# Shaping an antibody interface against a bacterial glutaredoxin

The target is a glutaredoxin family protein from bacteria.

Target sequence: MRMQWKLFVTRGCHLCELAEQVIRQAGLAAGAVETVEIGYDPELARRYGVRIPVLRLEPAGVELDWPFGADDVRRLHG

Starting antibody Fv, with heavy and light chains each numbered sequentially: VH: QITLKESGPTLVKPTQTLTLTCTVSGFSLTQWNVHWIRQPPGKALEWLGVIYLDDNKIYNAAFMSRLTITKDNSKNQVVLTMNNMDPVDTATYYCARDGDDILGFLYWGQGTLVTVSS VL: DIQMTQSPSSLSASVGDRVTITCKASQDVSFVLAWYQQKPGKAPKLLIYDGSTRATGVPDRFSGSGYGTDFTFTISSLQPEDIATYFCQQFDPLPYTFGQGTKLEIK

All structures and binding effects here are computational predictions, not experimental measurements.

## The CDR-L1 and CDR-H3 loops

The first candidate, light D28E in CDR-L1, is predicted to weaken binding. The aspartate's backbone hydrogen-bonds to target R2. Glutamate keeps the charge and adds length, but the variant has no reliably modelled complex, so the cause is unclear. The starting design remains the baseline.

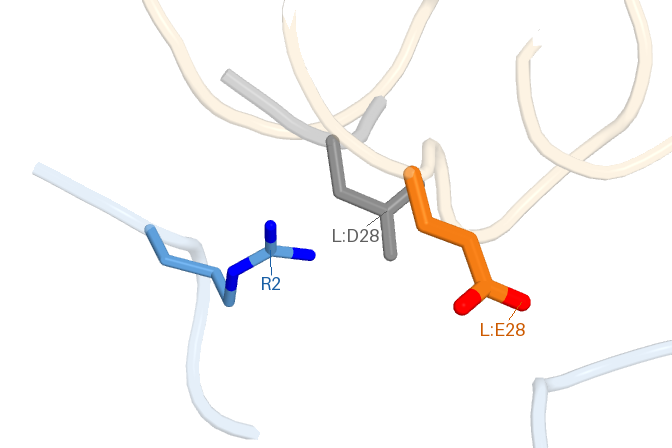
Light D28E beside target R2, with the old side chain in gray, the new one in orange and the target in blue. Only one of the repeated predictions is pictured each time, with dashes for its possible hydrogen bonds; a bond that most other predictions lack is treated as absent in the text.

Heavy D98N, in CDR-H3, is predicted to be tolerated. Both side chains rest against target G78, suggesting that the charge is dispensable. Elsewhere, light D28 and D92 lose bonds to target R2, while light Q27 gains a hydrogen bond to it and heavy N56 gains one to target A60. With no net benefit, the mutation is not kept.

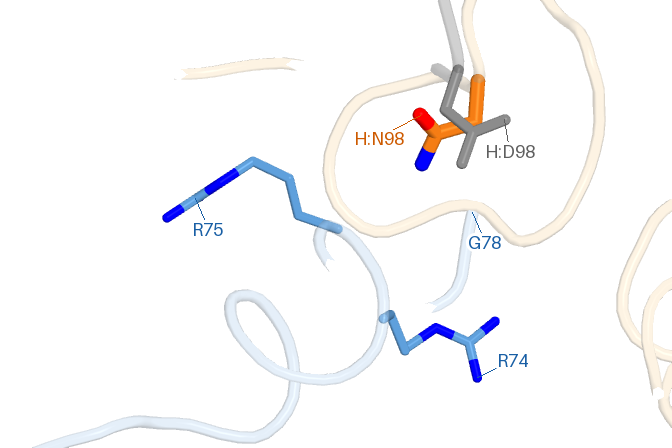
Heavy D98N near target R74, R75 and G78.

## CDR-H2 and the target strand

In CDR-H2, heavy Y52V is predicted to be damaging. The tyrosine lies against target A60 and V62, whereas the valine variant cannot be placed with confidence. A short side chain probably cannot cover this nonpolar patch as the ring does.

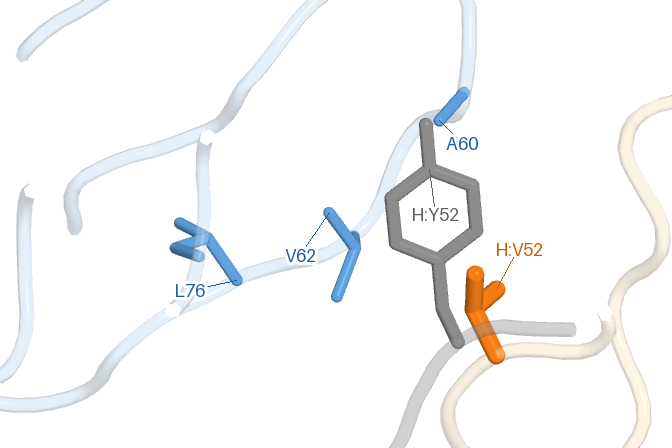
Heavy Y52V overlaid on the baseline pose, with target A60, V62 and L76.

Two positions along, heavy D54N is predicted to strengthen binding and becomes the baseline. Asparagine keeps the contact with target V62 and adds a hydrogen bond to the backbone of target G61. Its amide can donate a hydrogen bond, which aspartate cannot, and a neutral group may sit more easily beside valine. Heavy N56 also bonds to the target A60 backbone, although light D92 loses its salt bridge with target R2.

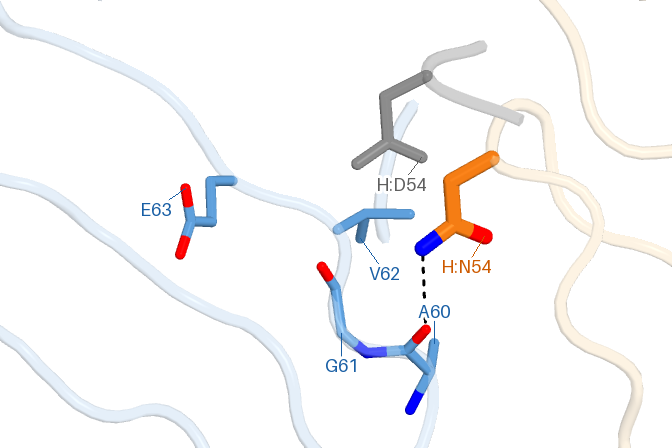
Heavy D54N alongside target A60, G61, V62 and E63.

## The light-chain loops

Light D28P is predicted to be severely damaging. In this baseline the aspartate has no persistent target contact, and the variant's binding geometry is uncertain, so contacts offer no explanation. Since glutamate also fares poorly, aspartate may help maintain the shape of CDR-L1.

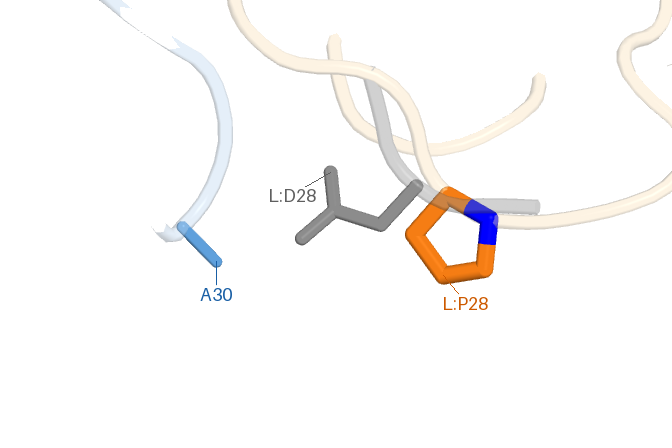
Light D28P superimposed on the baseline pose near target A30.

Adding a hydroxyl in CDR-L3 through light F91Y is predicted to weaken binding sharply. The phenylalanine touches target G78, and its backbone hydrogen-bonds to target H77. No dependable pose emerges with tyrosine, perhaps because an extra polar group has little room beside the target's C-terminus. Neither light-chain mutation is retained.

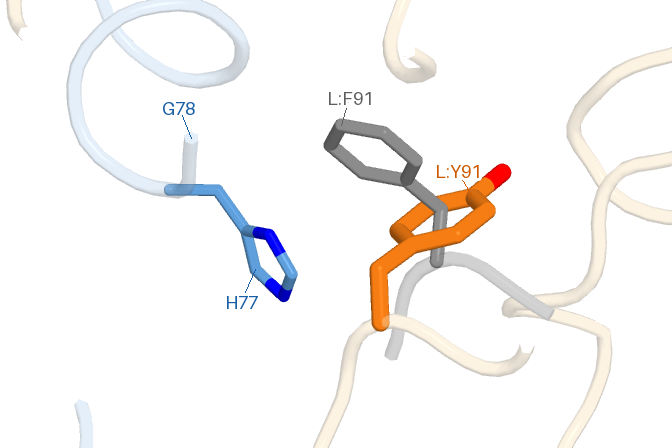
Light F91Y next to target H77 and G78.

## The heavy-chain loops around target V62 and R74

Heavy Y52I is predicted to be highly damaging. The ring that covers target A60 and V62 is gone, and the complex is no longer convincingly modelled. Isoleucine is larger than valine and still hydrophobic, so nonpolar character alone seems insufficient.

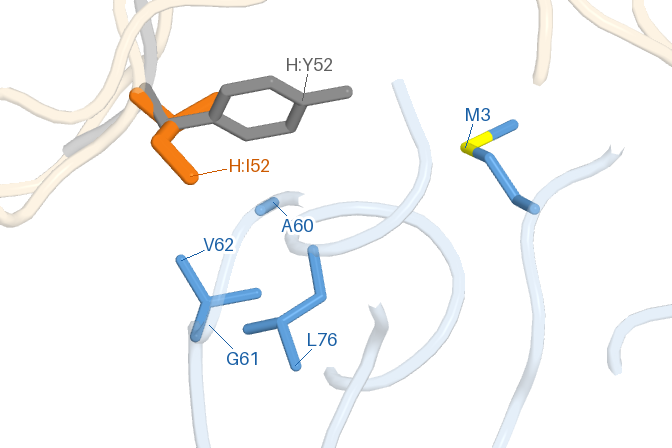
Heavy Y52I laid over the baseline pose, with target M3, A60, G61, V62 and L76.

Pairing heavy Y52L with heavy I102N in CDR-H3 is predicted to weaken binding greatly. The first mutation replaces the ring against target A60 and V62, while the second alters a residue that only grazes target R74. The pair yields no reliable pose. Their effects cannot be separated, though the result fits the other losses of heavy Y52, and the baseline stands.

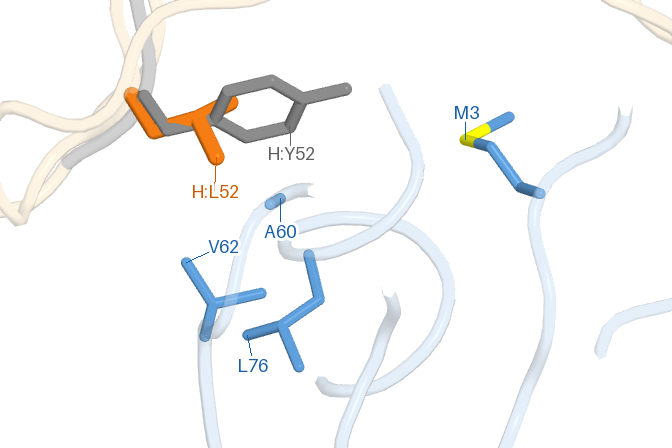
Heavy Y52L on the baseline pose, beside target M3, A60, V62 and L76.

## CDR-L3 and the target's N-terminus

The candidate with light P93D is predicted to be advantageous. Proline simply leans on target R2, whereas aspartate forms a salt bridge with it and hydrogen-bonds to the backbone of target R2 and M3. Matching the arginine's charge plausibly outweighs the lost contact between light D92 and target H77. The mutation joins heavy D54N in the baseline.

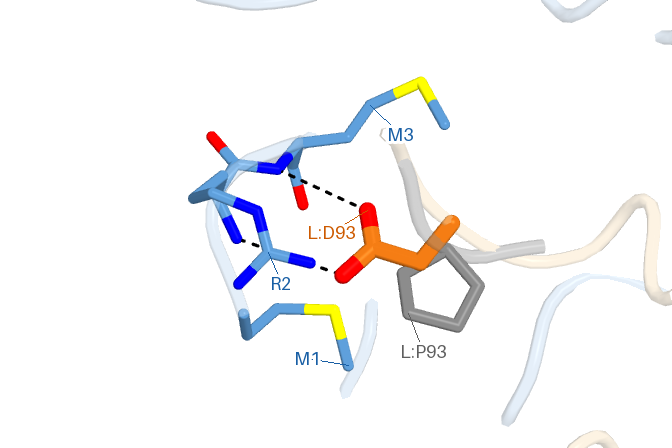
Light P93D with target M1, R2 and M3.

## Around the target's C-terminal helix

Heavy D101W, in CDR-H3, is predicted to weaken binding. Both residues contact target D71 and hydrogen-bond through their backbone to target R74. Tryptophan, however, trades the salt bridge with that arginine for packing against it, and the added surface apparently does not repay the lost charge pairing.

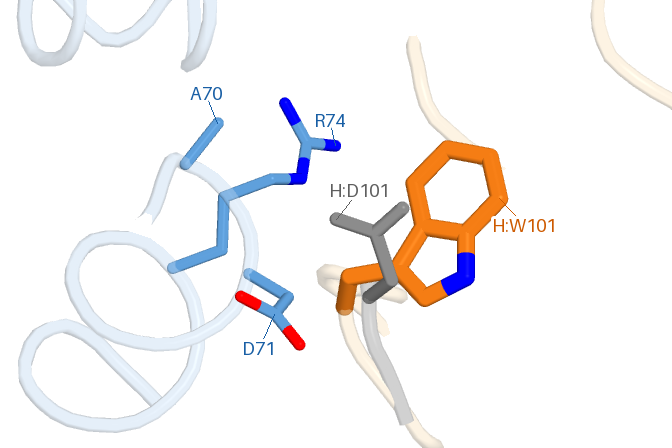
Heavy D101W facing target A70, D71 and R74.

Back in CDR-H2, heavy L53T is predicted to be damaging. Leucine spans target V62 and L76, but the shorter threonine only brushes V62. In CDR-H1, heavy Q31 loses its hydrogen bond to target R75, and heavy N33 loses those to target R75 and L76. The leucine may therefore help seat the neighbouring loop against the helix.

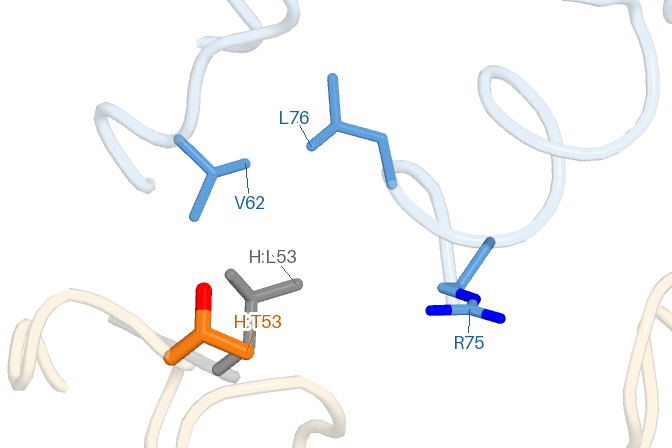
Heavy L53T among target V62, R75 and L76.

Weaker binding is also predicted for light Y96M in CDR-L3. Tyrosine sits against target M3 and hydrogen-bonds to the backbone of target H77, while methionine makes no lasting contact. Heavy N33 also loses its bond to target R75, and light F91 its packing against target H77. A flexible chain seems a poor substitute for a ring with a polar tip.

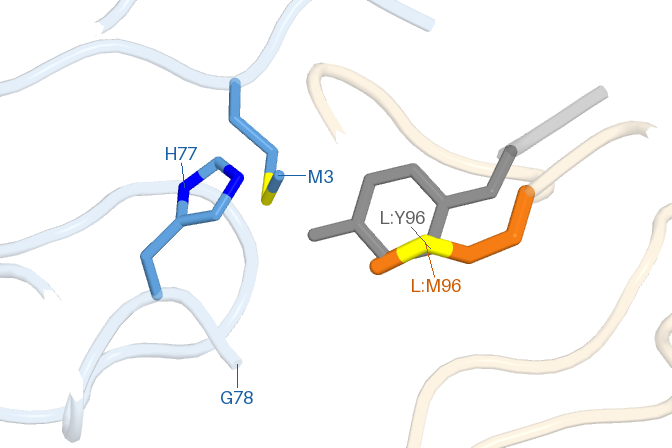
Light Y96M near target M3, H77 and G78.

At the same position, light Y96N is predicted to be very damaging. Asparagine keeps neither of the tyrosine's interactions, and heavy N33 loses hydrogen bonds to the backbone of target R75 and G78. The amide is probably too short to reach target H77, and it lacks even methionine's nonpolar bulk.

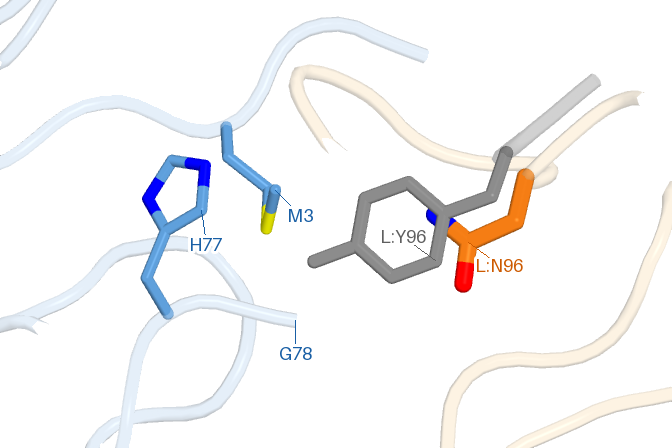
Light Y96N with target M3, H77 and G78.

Together, light Y49D in the framework and light Y96L are predicted to weaken binding substantially. Light Y49 only skims target R74, whereas light Y96 engages target M3 and H77. The variant has no trustworthy pose. Losing light Y96 is a plausible cause, given the single mutations there, but the new framework charge could contribute too.

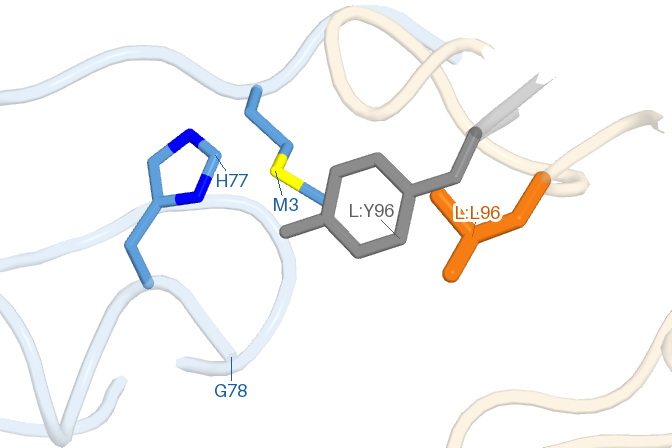
Light Y96L beside target M3, H77 and G78.

## The CDR-H2 patch at target V62

Heavy Y52V, now on the baseline carrying heavy D54N and light P93D, is predicted to be strongly damaging. Once again, removing the ring from target A60 and V62 leaves the binding arrangement unresolved. The gains elsewhere do not appear to make this tyrosine expendable.

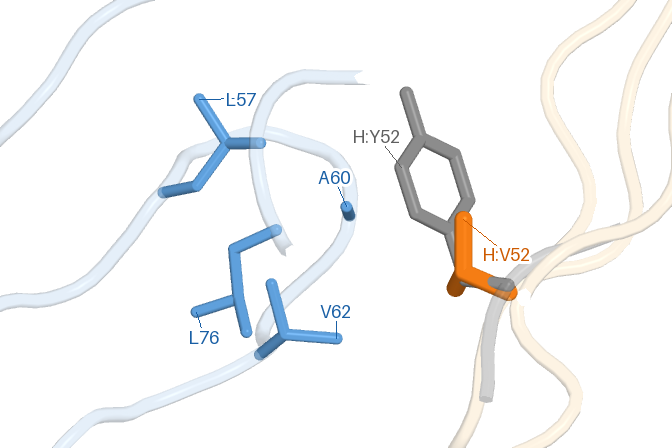
Heavy Y52V overlaid on the baseline pose, with target L57, A60, V62 and L76.

Next door, heavy L53H is predicted to weaken binding markedly. Histidine still meets target V62 but loses target L76. Heavy N33 loses its bond to that same residue and light D93 its salt bridge with target R2, although light L94 gains contact with target M1. As with threonine, a more polar side chain seems ill suited to this hydrophobic spot, so leucine stays.

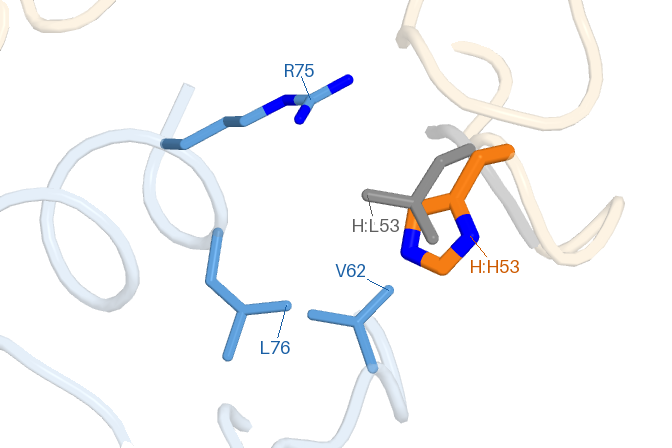
Heavy L53H near target V62, R75 and L76.

## Where both chains meet the helix

Combining heavy D98V in CDR-H3 with light V32F in CDR-L1 is predicted to strengthen binding, and both enter the baseline. Heavy V98 keeps the contact with target G78 while shedding a charge. Light V32 scarcely reaches target G27, whereas the larger phenylalanine settles against target H77. Meanwhile, heavy N33 loses its hydrogen bond to target G78, and light F91 stops packing against target H77 and G78. A better nonpolar fit may explain the gain, but neither mutation can be credited alone.

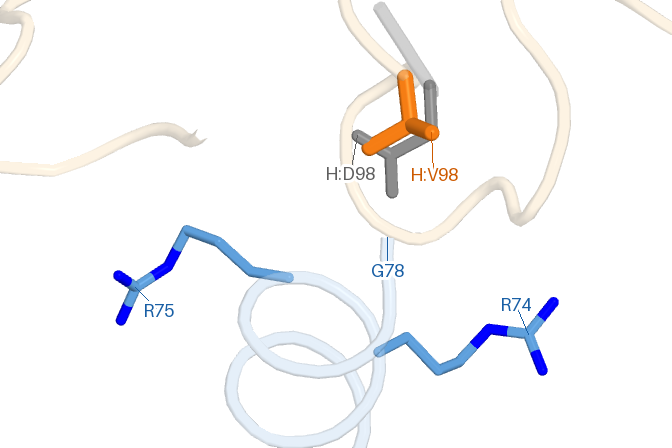
Heavy D98V beside target R74, R75 and G78.

Heavy I102T with light Y49F is predicted to be tolerated, leaving binding about level. Both positions make only glancing contact with target R74, before and after. Hydrogen bonds from heavy N33 to target R75 and heavy D101 to target R74 disappear, but so does a close approach between the negative charges of heavy D100 and target D71. These changes may offset each other, and the pair is not carried forward.

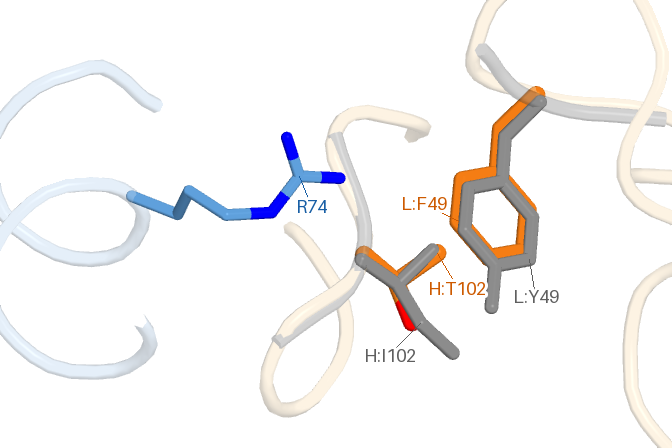
Heavy I102T and light Y49F around target R74.

## What this target wants from a binder

The best design overall carries heavy D54N and D98V with light V32F and P93D. Its interface is confidently modelled, and it is predicted to bind far better than the starting design.

Final sequence: VH: QITLKESGPTLVKPTQTLTLTCTVSGFSLTQWNVHWIRQPPGKALEWLGVIYLNDNKIYNAAFMSRLTITKDNSKNQVVLTMNNMDPVDTATYYCARVGDDILGFLYWGQGTLVTVSS VL: DIQMTQSPSSLSASVGDRVTITCKASQDVSFFLAWYQQKPGKAPKLLIYDGSTRATGVPDRFSGSGYGTDFTFTISSLQPEDIATYFCQQFDDLPYTFGQGTKLEIK

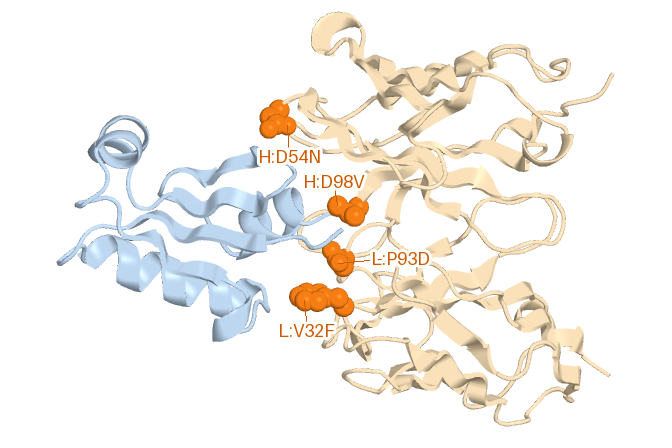
The whole final complex, with the target in pale blue, the binder in pale orange and side chains that differ from the start as orange spheres.

Along target A60 to V62, the predictions favor tyrosine at heavy 52, a hydrophobic leucine at heavy 53 and a neutral hydrogen-bond donor at heavy 54. Near the target's arginines they favor acidic residues. Heavy D101 pairs with target R74, as does light D50. Light D93 sits against target R2 and bonds to the target M3 backbone, though its salt bridge is absent from the final model.

Around the target's C-terminus, the predictions favor phenylalanine at light 91, tyrosine at light 96 and, as a pair, heavy V98 with light F32. Heavy N33 and H35 supply modelled hydrogen bonds to the target backbone there, although neither is varied.

The changes to avoid, by these predictions, are aliphatic replacements for heavy Y52, polar ones for heavy L53, nonaromatic ones for light Y96, a hydroxyl on light F91, tryptophan in place of heavy D101, and glutamate or proline at light 28.